Antibody Fv variants against a bacterial methylmalonyl-CoA mutase

The starting design is an antibody Fv with these chains: VH: QVQLVQSGAEVKKPGASVKVSCKASGYTFTSYFMNWVRQAPGQGLEWMGDKMLESGSTQYDKKFQGRVTMTRDTSISTAYMELSRLRSDDTAVYYCARAPPNLPSAEGLDVWGQGTTVTVSS VL: DIQMTQSPSFLSASVGDRVTITCRASQGHKYVDAWYQQKPEKAPKRLIYAASKLQSGVPSRFSGSGSGTEFTLTISSLQPEDFATYYCQQIRKFPWTFGQGTKLEIK

Its target, from a bacterial methylmalonyl-CoA mutase, has this sequence: MGKDRRKEKMKVLMARFSLDGHDRGLLSIMSSFRDAGIEVVYIYFSDPKELAKVAEEEDADVIGLTSSMGQHLYIASTLLKVLNERRINAPVIIGGVIPTRDVPELLDMGIKKVFGPGSAPRDAVDFIYGLSI

The predicted pose of the binder on its target:
Amino acid sequence: MGKDRRKEKMKVLMARFSLDGHDRGLLSIMSSFRDAGIEVVYIYFSDPKELAKVAEEEDADVIGLTSSMGQHLYIASTLLKVLNERRINAPVIIGGVIPTRDVPELLDMGIKKVFGPGSAPRDAVDFIYGLSI
Amino acid sequence: QVQLVQSGAEVKKPGASVKVSCKASGYTFTSYFMNWVRQAPGQGLEWMGDKMLESGSTQYDKKFQGRVTMTRDTSISTAYMELSRLRSDDTAVYYCARAPPNLPSAEGLDVWGQGTTVTVSS
Amino acid sequence: DIQMTQSPSFLSASVGDRVTITCRASQGHKYVDAWYQQKPEKAPKRLIYAASKLQSGVPSRFSGSGSGTEFTLTISSLQPEDFATYYCQQIRKFPWTFGQGTKLEIK
């Protein structure tokens, strides 16, 4: 990414379903996004409708879900339905503790990318820039 | 394999209604949005609206609000578009086209029906 | 509503030429587009989605680029079967809107 062409600034809404102290991996990802010129909005939520409302109000380009508690299938399914009903066209990616066996189901329901515990923050940055080259 | 097959051509008088069908095959019908797009002779493409086939949730372009009704019958994997109070400038080819099941809809309209010619003349 | 303006509206070119069609949004937000090819009396066919991703089965001479409010479709070496009308579509904000079309004729 040279200085010859300015990248259009992407906005990512990072969302955590529940409050449970700091996640060092999450902070590292958000720092990597900002270093790459990606605008980050970070929220906690308990209701996917709340998340969808924020995504619409912020005009988010990408929604990033984080999950560490095994609720990822329910949260992803519910969020995608709400986004569809509101016609909010923002891709959803998910990271965190995601069993490999659940990845195909997440992708089938409409999640655009799943980042497991071993994924590097650069993988997410590269994916986001691939959405708008 | 994935296919959208539309009903045949229609000739209508001004003031009438037309209902175009679009039968889907080769995929899970209710997992997609169905869109309707029309094209007047020698003109470009005009989006009319969409339907979320799972829930039945529908939106229309405001240009057609009040004259268009989009429905579906999930038991036969068929979507319908009805346009009422037809005018001569409604003469067009009407297409159904599906949008992929996952957001973003950055993928657009990946499969189109063959089109249904609707002619409105006195 | 967002208008998508294609340039040029009509293009005549020779086999082997490189052809570029542009599409611009009428007002500024980050948009994503798709490109369609339509031959006479046929339904449109998607060529490009997500601005730059090539539909399976589309020849590699077709490519898409751009972001934000300006997008391009490029045919790197024009072939006789590429005679068609080309449409862009913005797919970020509803209502979805198409460009007015570019009719490409082969000399």

All structures and outcomes here are computed, so experiments might show something different. Numbering is sequential along each chain, and binder residues are marked VH or VL.

The Fv sits across a patch of helices and loops. VH Phe33, Asp50, Met52, Ser55, Ser57 and Gln59 gather around target Asn84, Glu85 and Arg87, while CDR-H3 stretches from Asn84 toward Pro91, Gly110 and Lys112. VL Lys30, Arg92 and Lys93 form salt bridges with an acidic patch made by target Asp59 and Asp61. Each round is compared with the working design, the best variant up to that point.

Round 1. What does VH p.Asn102His do in CDR-H3, where the asparagine rests against target Gly110 and Lys112? Prediction: The modelled interface is about as good as before, and the edit is not kept. Histidine touches Gly110 but not Lys112, and VH Pro104 loses contact with target Pro91. These contacts seem to matter little here.

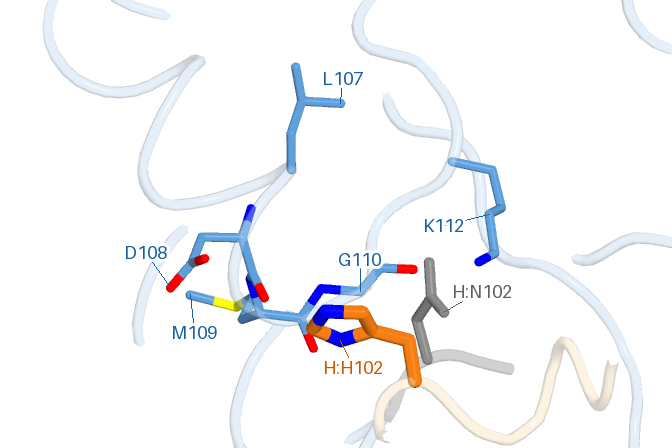
VH p.Asn102His near target Gly110 and Lys112, with the old side chain gray, the new one orange and target residues blue. The close-ups each come from a single predicted structure, whose polar contacts are dashed; the description keeps to bonds found in a majority of the models.

Round 2. VH Asp50 forms a salt bridge with target Arg87, which VH Thr58 only grazes. How does VH p.Asp50Trp/p.Thr58Lys fare in CDR-H2? Prediction: The variant is far less likely to bind, by the model, and is set aside. It has no reliable placement on the target. Removing an acid while adding bulk and positive charge beside an arginine is a plausible cause, though the edits cannot be judged separately.

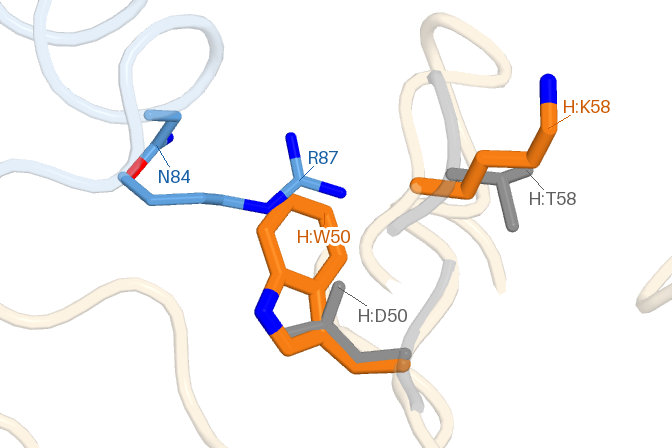
VH p.Asp50Trp/p.Thr58Lys laid onto the earlier design's pose, with target Asn84 and Arg87.

Round 3. What follows from VL p.Ser52Tyr, at a CDR-L2 serine that just brushes target Ile133? Prediction: The predicted effect is neutral, so serine stays. Tyrosine reaches target Arg5, while VH Asn102 slips away from target Gly110. A new contact at the rim apparently brings no net benefit.

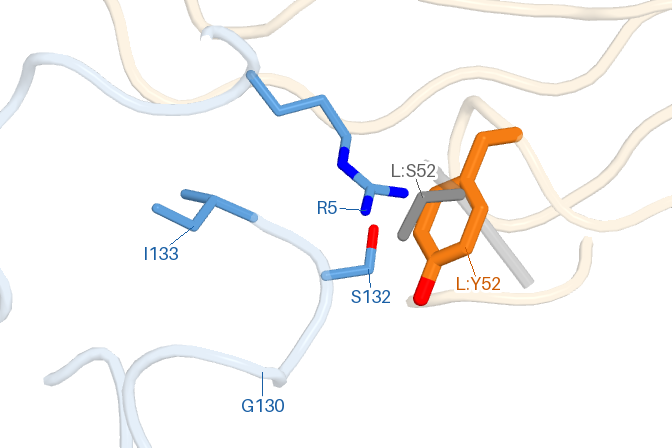
VL p.Ser52Tyr with target Arg5, Ser132 and Ile133.

Round 4. VH Ser55 hydrogen-bonds to target Glu85, and VH Leu103 lies against target Asn84. What happens with VH p.Ser55Phe/p.Leu103Phe? Prediction: The modelled interface deteriorates sharply, and neither edit is retained. The complex is too uncertain for contacts to be read. Phenylalanine cannot supply the serine's hydrogen bond, and either ring might crowd this polar surface.

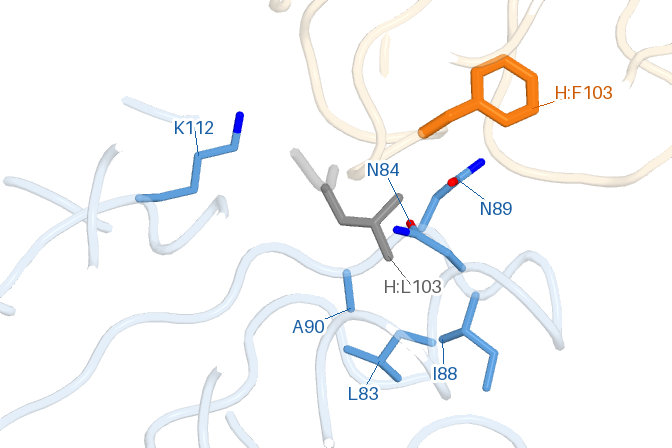
VH p.Leu103Phe laid onto the earlier design's pose, near target Leu83, Asn84 and Asn89.

Round 5. How does VH p.Asn102Asp compare with the asparagine that touches target Gly110 and Lys112? Prediction: The edit is expected to reduce affinity greatly and is dropped. No dependable binding geometry emerges, although an acid might have paired with Lys112. Aspartate is about the size of asparagine, so its charge is the likely problem, perhaps because it must shed water near the target backbone.

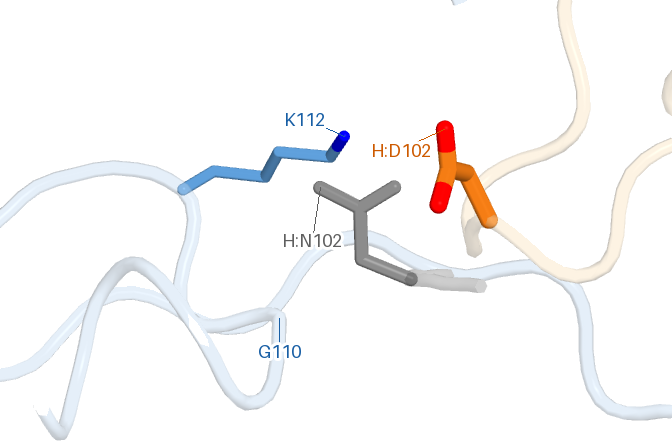
VH p.Asn102Asp beside target Gly110 and Lys112.

Round 6. What about VH p.Asn102Arg, at the same contact with target Gly110 and Lys112? Prediction: Expected affinity is essentially unchanged, and asparagine remains. Arginine touches only Gly110, and the salt bridge from VH Glu107 to target Lys112 disappears. The position seems to accept varied neutral or basic side chains more readily than an acid.

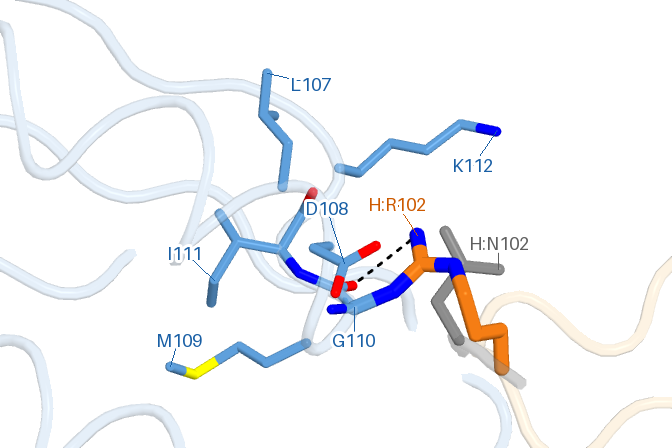
VH p.Asn102Arg with target Asp108, Gly110 and Lys112.

Round 7. VH Met52 leans on target Asn84 and Glu85. VL Arg92 forms salt bridges with target Asp59 and Asp61 and hydrogen-bonds to the backbone of Asp59 and Ala60. What is the effect of VH p.Met52Gln/VL p.Arg92Val? Prediction: The pair is computed to be highly unfavorable and is not kept. The model cannot place this Fv with confidence. Valine can replace none of the arginine's charged interactions, which may explain the result, but the glutamine could also contribute.

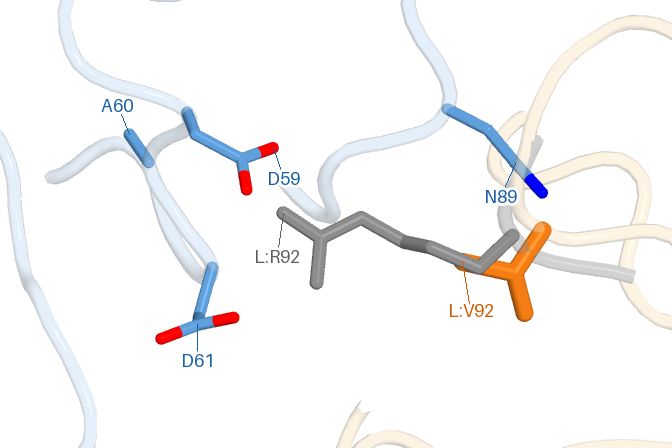
VL p.Arg92Val with target Asp59, Ala60, Asp61 and Asn89.

Round 8. In CDR-H3, VH Leu103 meets target Asn84, and VH Pro104 meets target Ala90, Pro91 and Lys112. What does VH p.Leu103Glu/p.Pro104Glu do? Prediction: The predicted effect is strongly negative, leaving the working design as it is. No trustworthy arrangement of the complex is found. Neighboring carboxylates are probably costly to bury where nonpolar side chains sat.

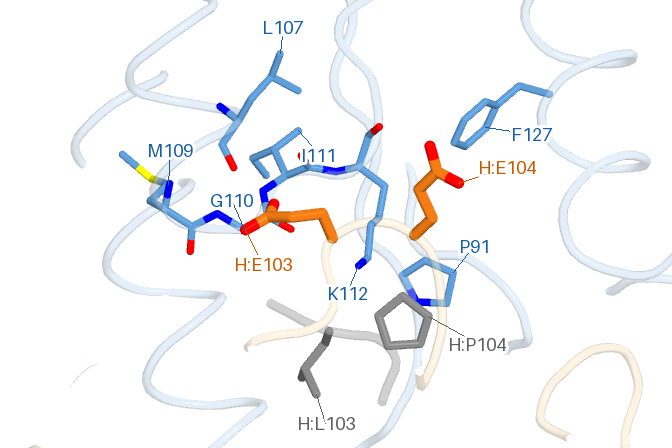
VH p.Leu103Glu/p.Pro104Glu laid onto the earlier design's pose, near target Pro91, Gly110 and Lys112.

Round 9. How does VH p.Pro104Trp fare, replacing the proline against target Ala90, Pro91 and Lys112? Prediction: The modelled interface improves, and this variant becomes the working design. Tryptophan keeps those neighbors and adds packing and a backbone hydrogen bond with target Asn89. The Fv shifts, giving VH Pro101 a backbone hydrogen bond with target Asn84 and parting VH Glu107 from target Lys112. The broad ring probably covers this surface more fully than proline can.

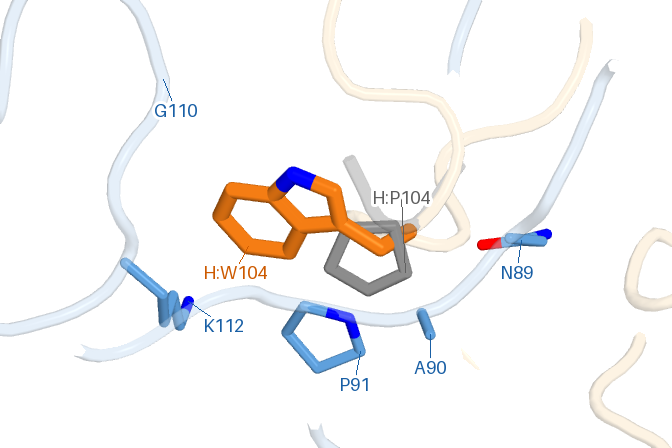
VH p.Pro104Trp with target Asn89, Ala90, Pro91 and Lys112.

Round 10. What happens when VH p.Asp50Gln alone alters the salt-bridge partner of target Arg87? Prediction: By the model, binding becomes far less likely, so aspartate stays. The variant settles into no convincing pose. Glutamine is polar but longer and uncharged, which suggests that Arg87 needs a well-placed negative charge. Round 2 fits that reading.

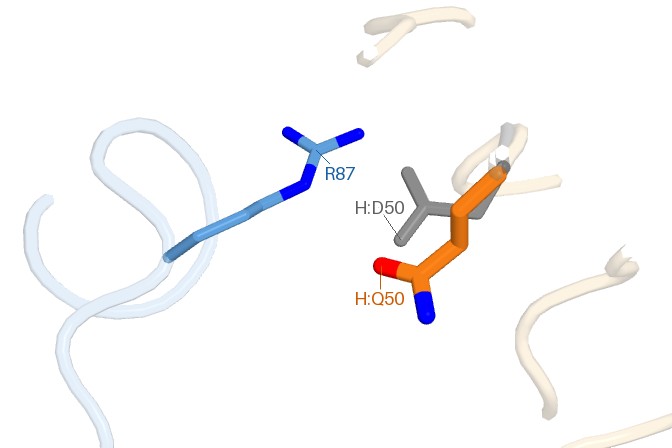
VH p.Asp50Gln laid onto the earlier design's pose, beside target Arg87.

Round 11. VH Trp104 covers target Asn89, Ala90, Pro91 and Lys112, and both it and VL Ile91 make backbone hydrogen bonds with Asn89. What comes of VH p.Trp104Arg/VL p.Ile91Val? Prediction: The pair is computed to be roughly neutral and is not carried forward. Arginine lies along target Leu80, Leu83 and Asn89 through Pro91, hydrogen-bonding to Asn84 and the Ile88 backbone. Valine preserves the backbone bond to Asn89. VL Lys30 gains contact with target Met10, while VL Val32 leaves target Ile133. Arginine's long chain and polar tip may compensate for the missing ring.

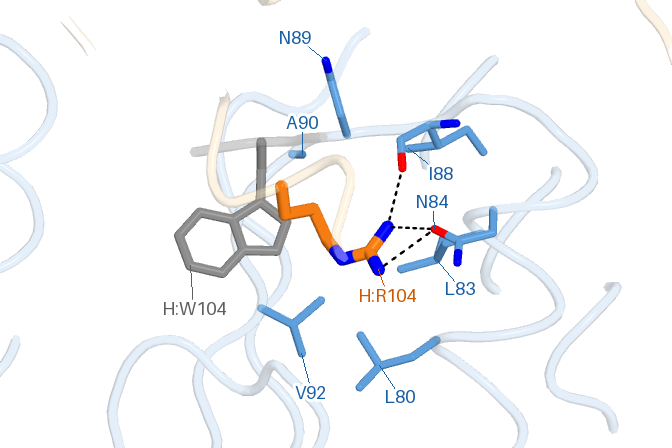
VH p.Trp104Arg with target Leu80, Leu83, Asn84, Ile88 and Asn89.

Round 12. And VH p.Trp104Glu, at the same tryptophan over target Asn89 through Pro91 and Lys112? Prediction: This edit is expected to reduce affinity, and tryptophan is retained. Glutamate touches only Pro91. Shorter than arginine and lacking tryptophan's flat face, it probably covers too little of this partly nonpolar patch.

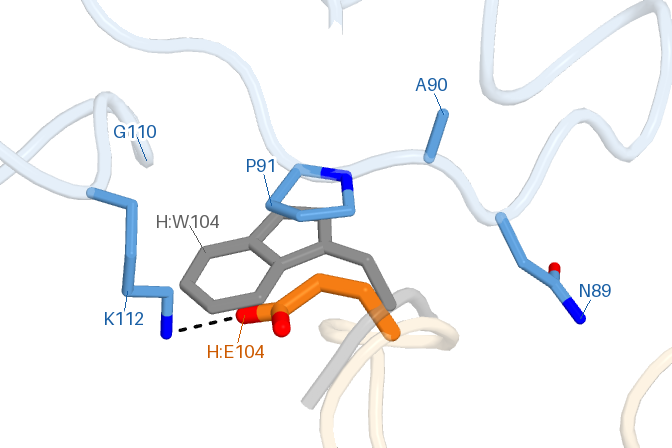
VH p.Trp104Glu with target Asn89, Ala90, Pro91 and Lys112.

Round 13. VL Val32 in CDR-L1 rests on target Ile133. What does VL p.Val32Tyr change? Prediction: The predicted effect is positive, and the edit joins the working design. Tyrosine lies against target Asn89 and hydrogen-bonds to its backbone. As the pose shifts, VH Leu103 also reaches Asn89 and VL Tyr31 meets target Ser132. VH Phe33 loses its packing with target Asn84, and VH Pro101 and Trp104 lose their backbone hydrogen bonds to the target. A closer fit around Asn89 seems to outweigh these losses.

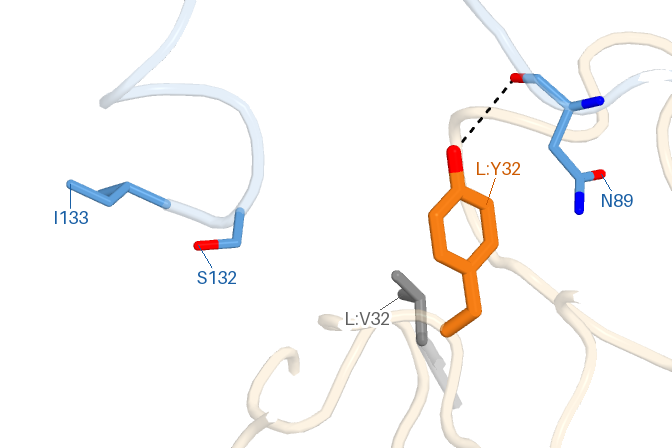
VL p.Val32Tyr with target Asn89, Ser132 and Ile133.

Round 14. VH Met52 contacts target Asn84 and Glu85, and VL Phe94 in CDR-L3 contacts target Arg87. How does VH p.Met52Leu/VL p.Phe94Ser fare? Prediction: The variant is more likely to bind, by the model, and both edits are carried forward. Leucine keeps the methionine's partners, while serine has no lasting contact with the target. VH Phe33 and Pro101 regain target Asn84, VL Arg92 bonds to the backbone of target Ala60, and VH Trp104 loses target Ala90. The more compact side chains may let their neighbors settle, but neither edit can be credited alone.

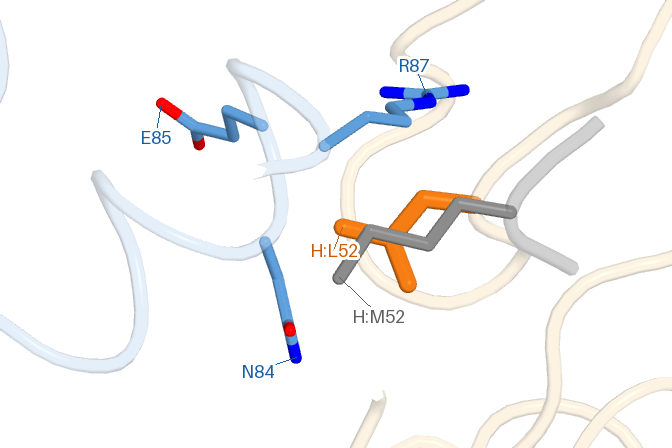
VH p.Met52Leu with target Asn84, Glu85 and Arg87.

Round 15. What is the effect of VL p.Tyr32Asp, where the tyrosine touches target Asn89 and bonds to its backbone? Prediction: The modelled interface deteriorates, so tyrosine stays. Aspartate makes no persistent contact. VH Leu103 loses target Arg87 and Asn89, and VH Pro101 loses its bond to target Asn84, although VH Ser55 and Ser57 gain hydrogen bonds to target Glu85. Like valine, aspartate is probably too short to reach Asn89.

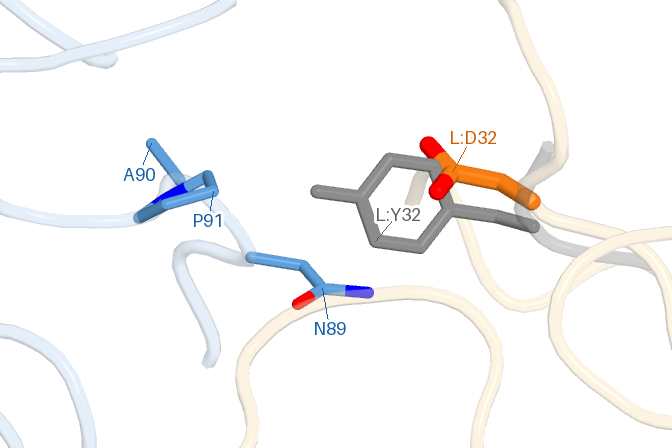
VL p.Tyr32Asp with target Asn89, Ala90 and Pro91.

Round 16. VH Gln59 sits against target Arg87, and VH Leu103 now touches target Arg87 and Asn89. What follows from VH p.Gln59Val/p.Leu103Tyr? Prediction: The pair is expected to enhance affinity and enters the working design. Valine keeps the Arg87 contact. Tyrosine spans target Asn84, Arg87 and Asn89, with a backbone hydrogen bond to Asn84. VH Ser55 and Ser57 bond to target Glu85, and VH Trp104 trades target Lys112 for Leu80. VL Tyr32 and Arg92 lose their respective bonds to the target backbone at Asn89 and Ala60. The ring may suit these flat polar side chains, though valine's share in the result is unknown.

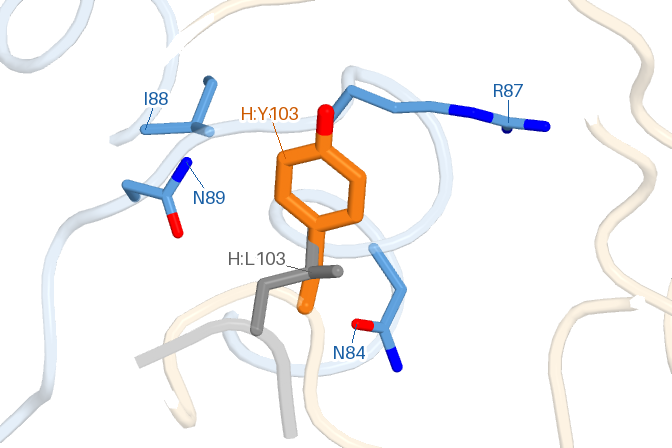
VH p.Leu103Tyr with target Asn84, Arg87 and Asn89.

The best design overall comes from round 16 and is far more likely to bind than the start, by the model, with a confidently predicted interface. It carries VH p.Met52Leu/p.Gln59Val/p.Leu103Tyr/p.Pro104Trp and VL p.Val32Tyr/p.Phe94Ser.

Its sequence is: VH: QVQLVQSGAEVKKPGASVKVSCKASGYTFTSYFMNWVRQAPGQGLEWMGDKLLESGSTVYDKKFQGRVTMTRDTSISTAYMELSRLRSDDTAVYYCARAPPNYWSAEGLDVWGQGTTVTVSS VL: DIQMTQSPSFLSASVGDRVTITCRASQGHKYYDAWYQQKPEKAPKRLIYAASKLQSGVPSRFSGSGSGTEFTLTISSLQPEDFATYYCQQIRKSPWTFGQGTKLEIK

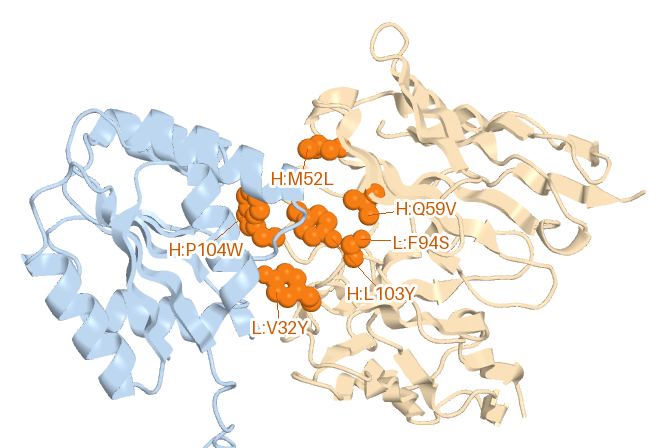
The whole final complex, with the target pale blue, the binder pale orange and side chains that differ from the start as orange spheres.

What does this target want from a binder? The predictions favor matched charges with broad side chains between them. Target Arg87 calls for aspartate at VH 50. Target Asp59 and Asp61 are met by basic residues at VL 30, 92 and 93, although only VL 92 is tested, and only in a paired edit. Around target Asn89, the model prefers tyrosine at VL 32 and tryptophan at VH 104, where arginine does comparably alongside VL p.Ile91Val. VH Tyr103 with Val59, and VH Leu52 with VL Ser94, are favored as pairs, while serines at VH 55 and 57 offer hydrogen bonds to target Glu85.

The predictions argue against acids at VH 102, VH 104 and VL 32, and against replacing VH Asp50. On the less direct evidence of paired edits, they also discourage giving up VL Arg92 or placing phenylalanine at both VH 55 and VH 103.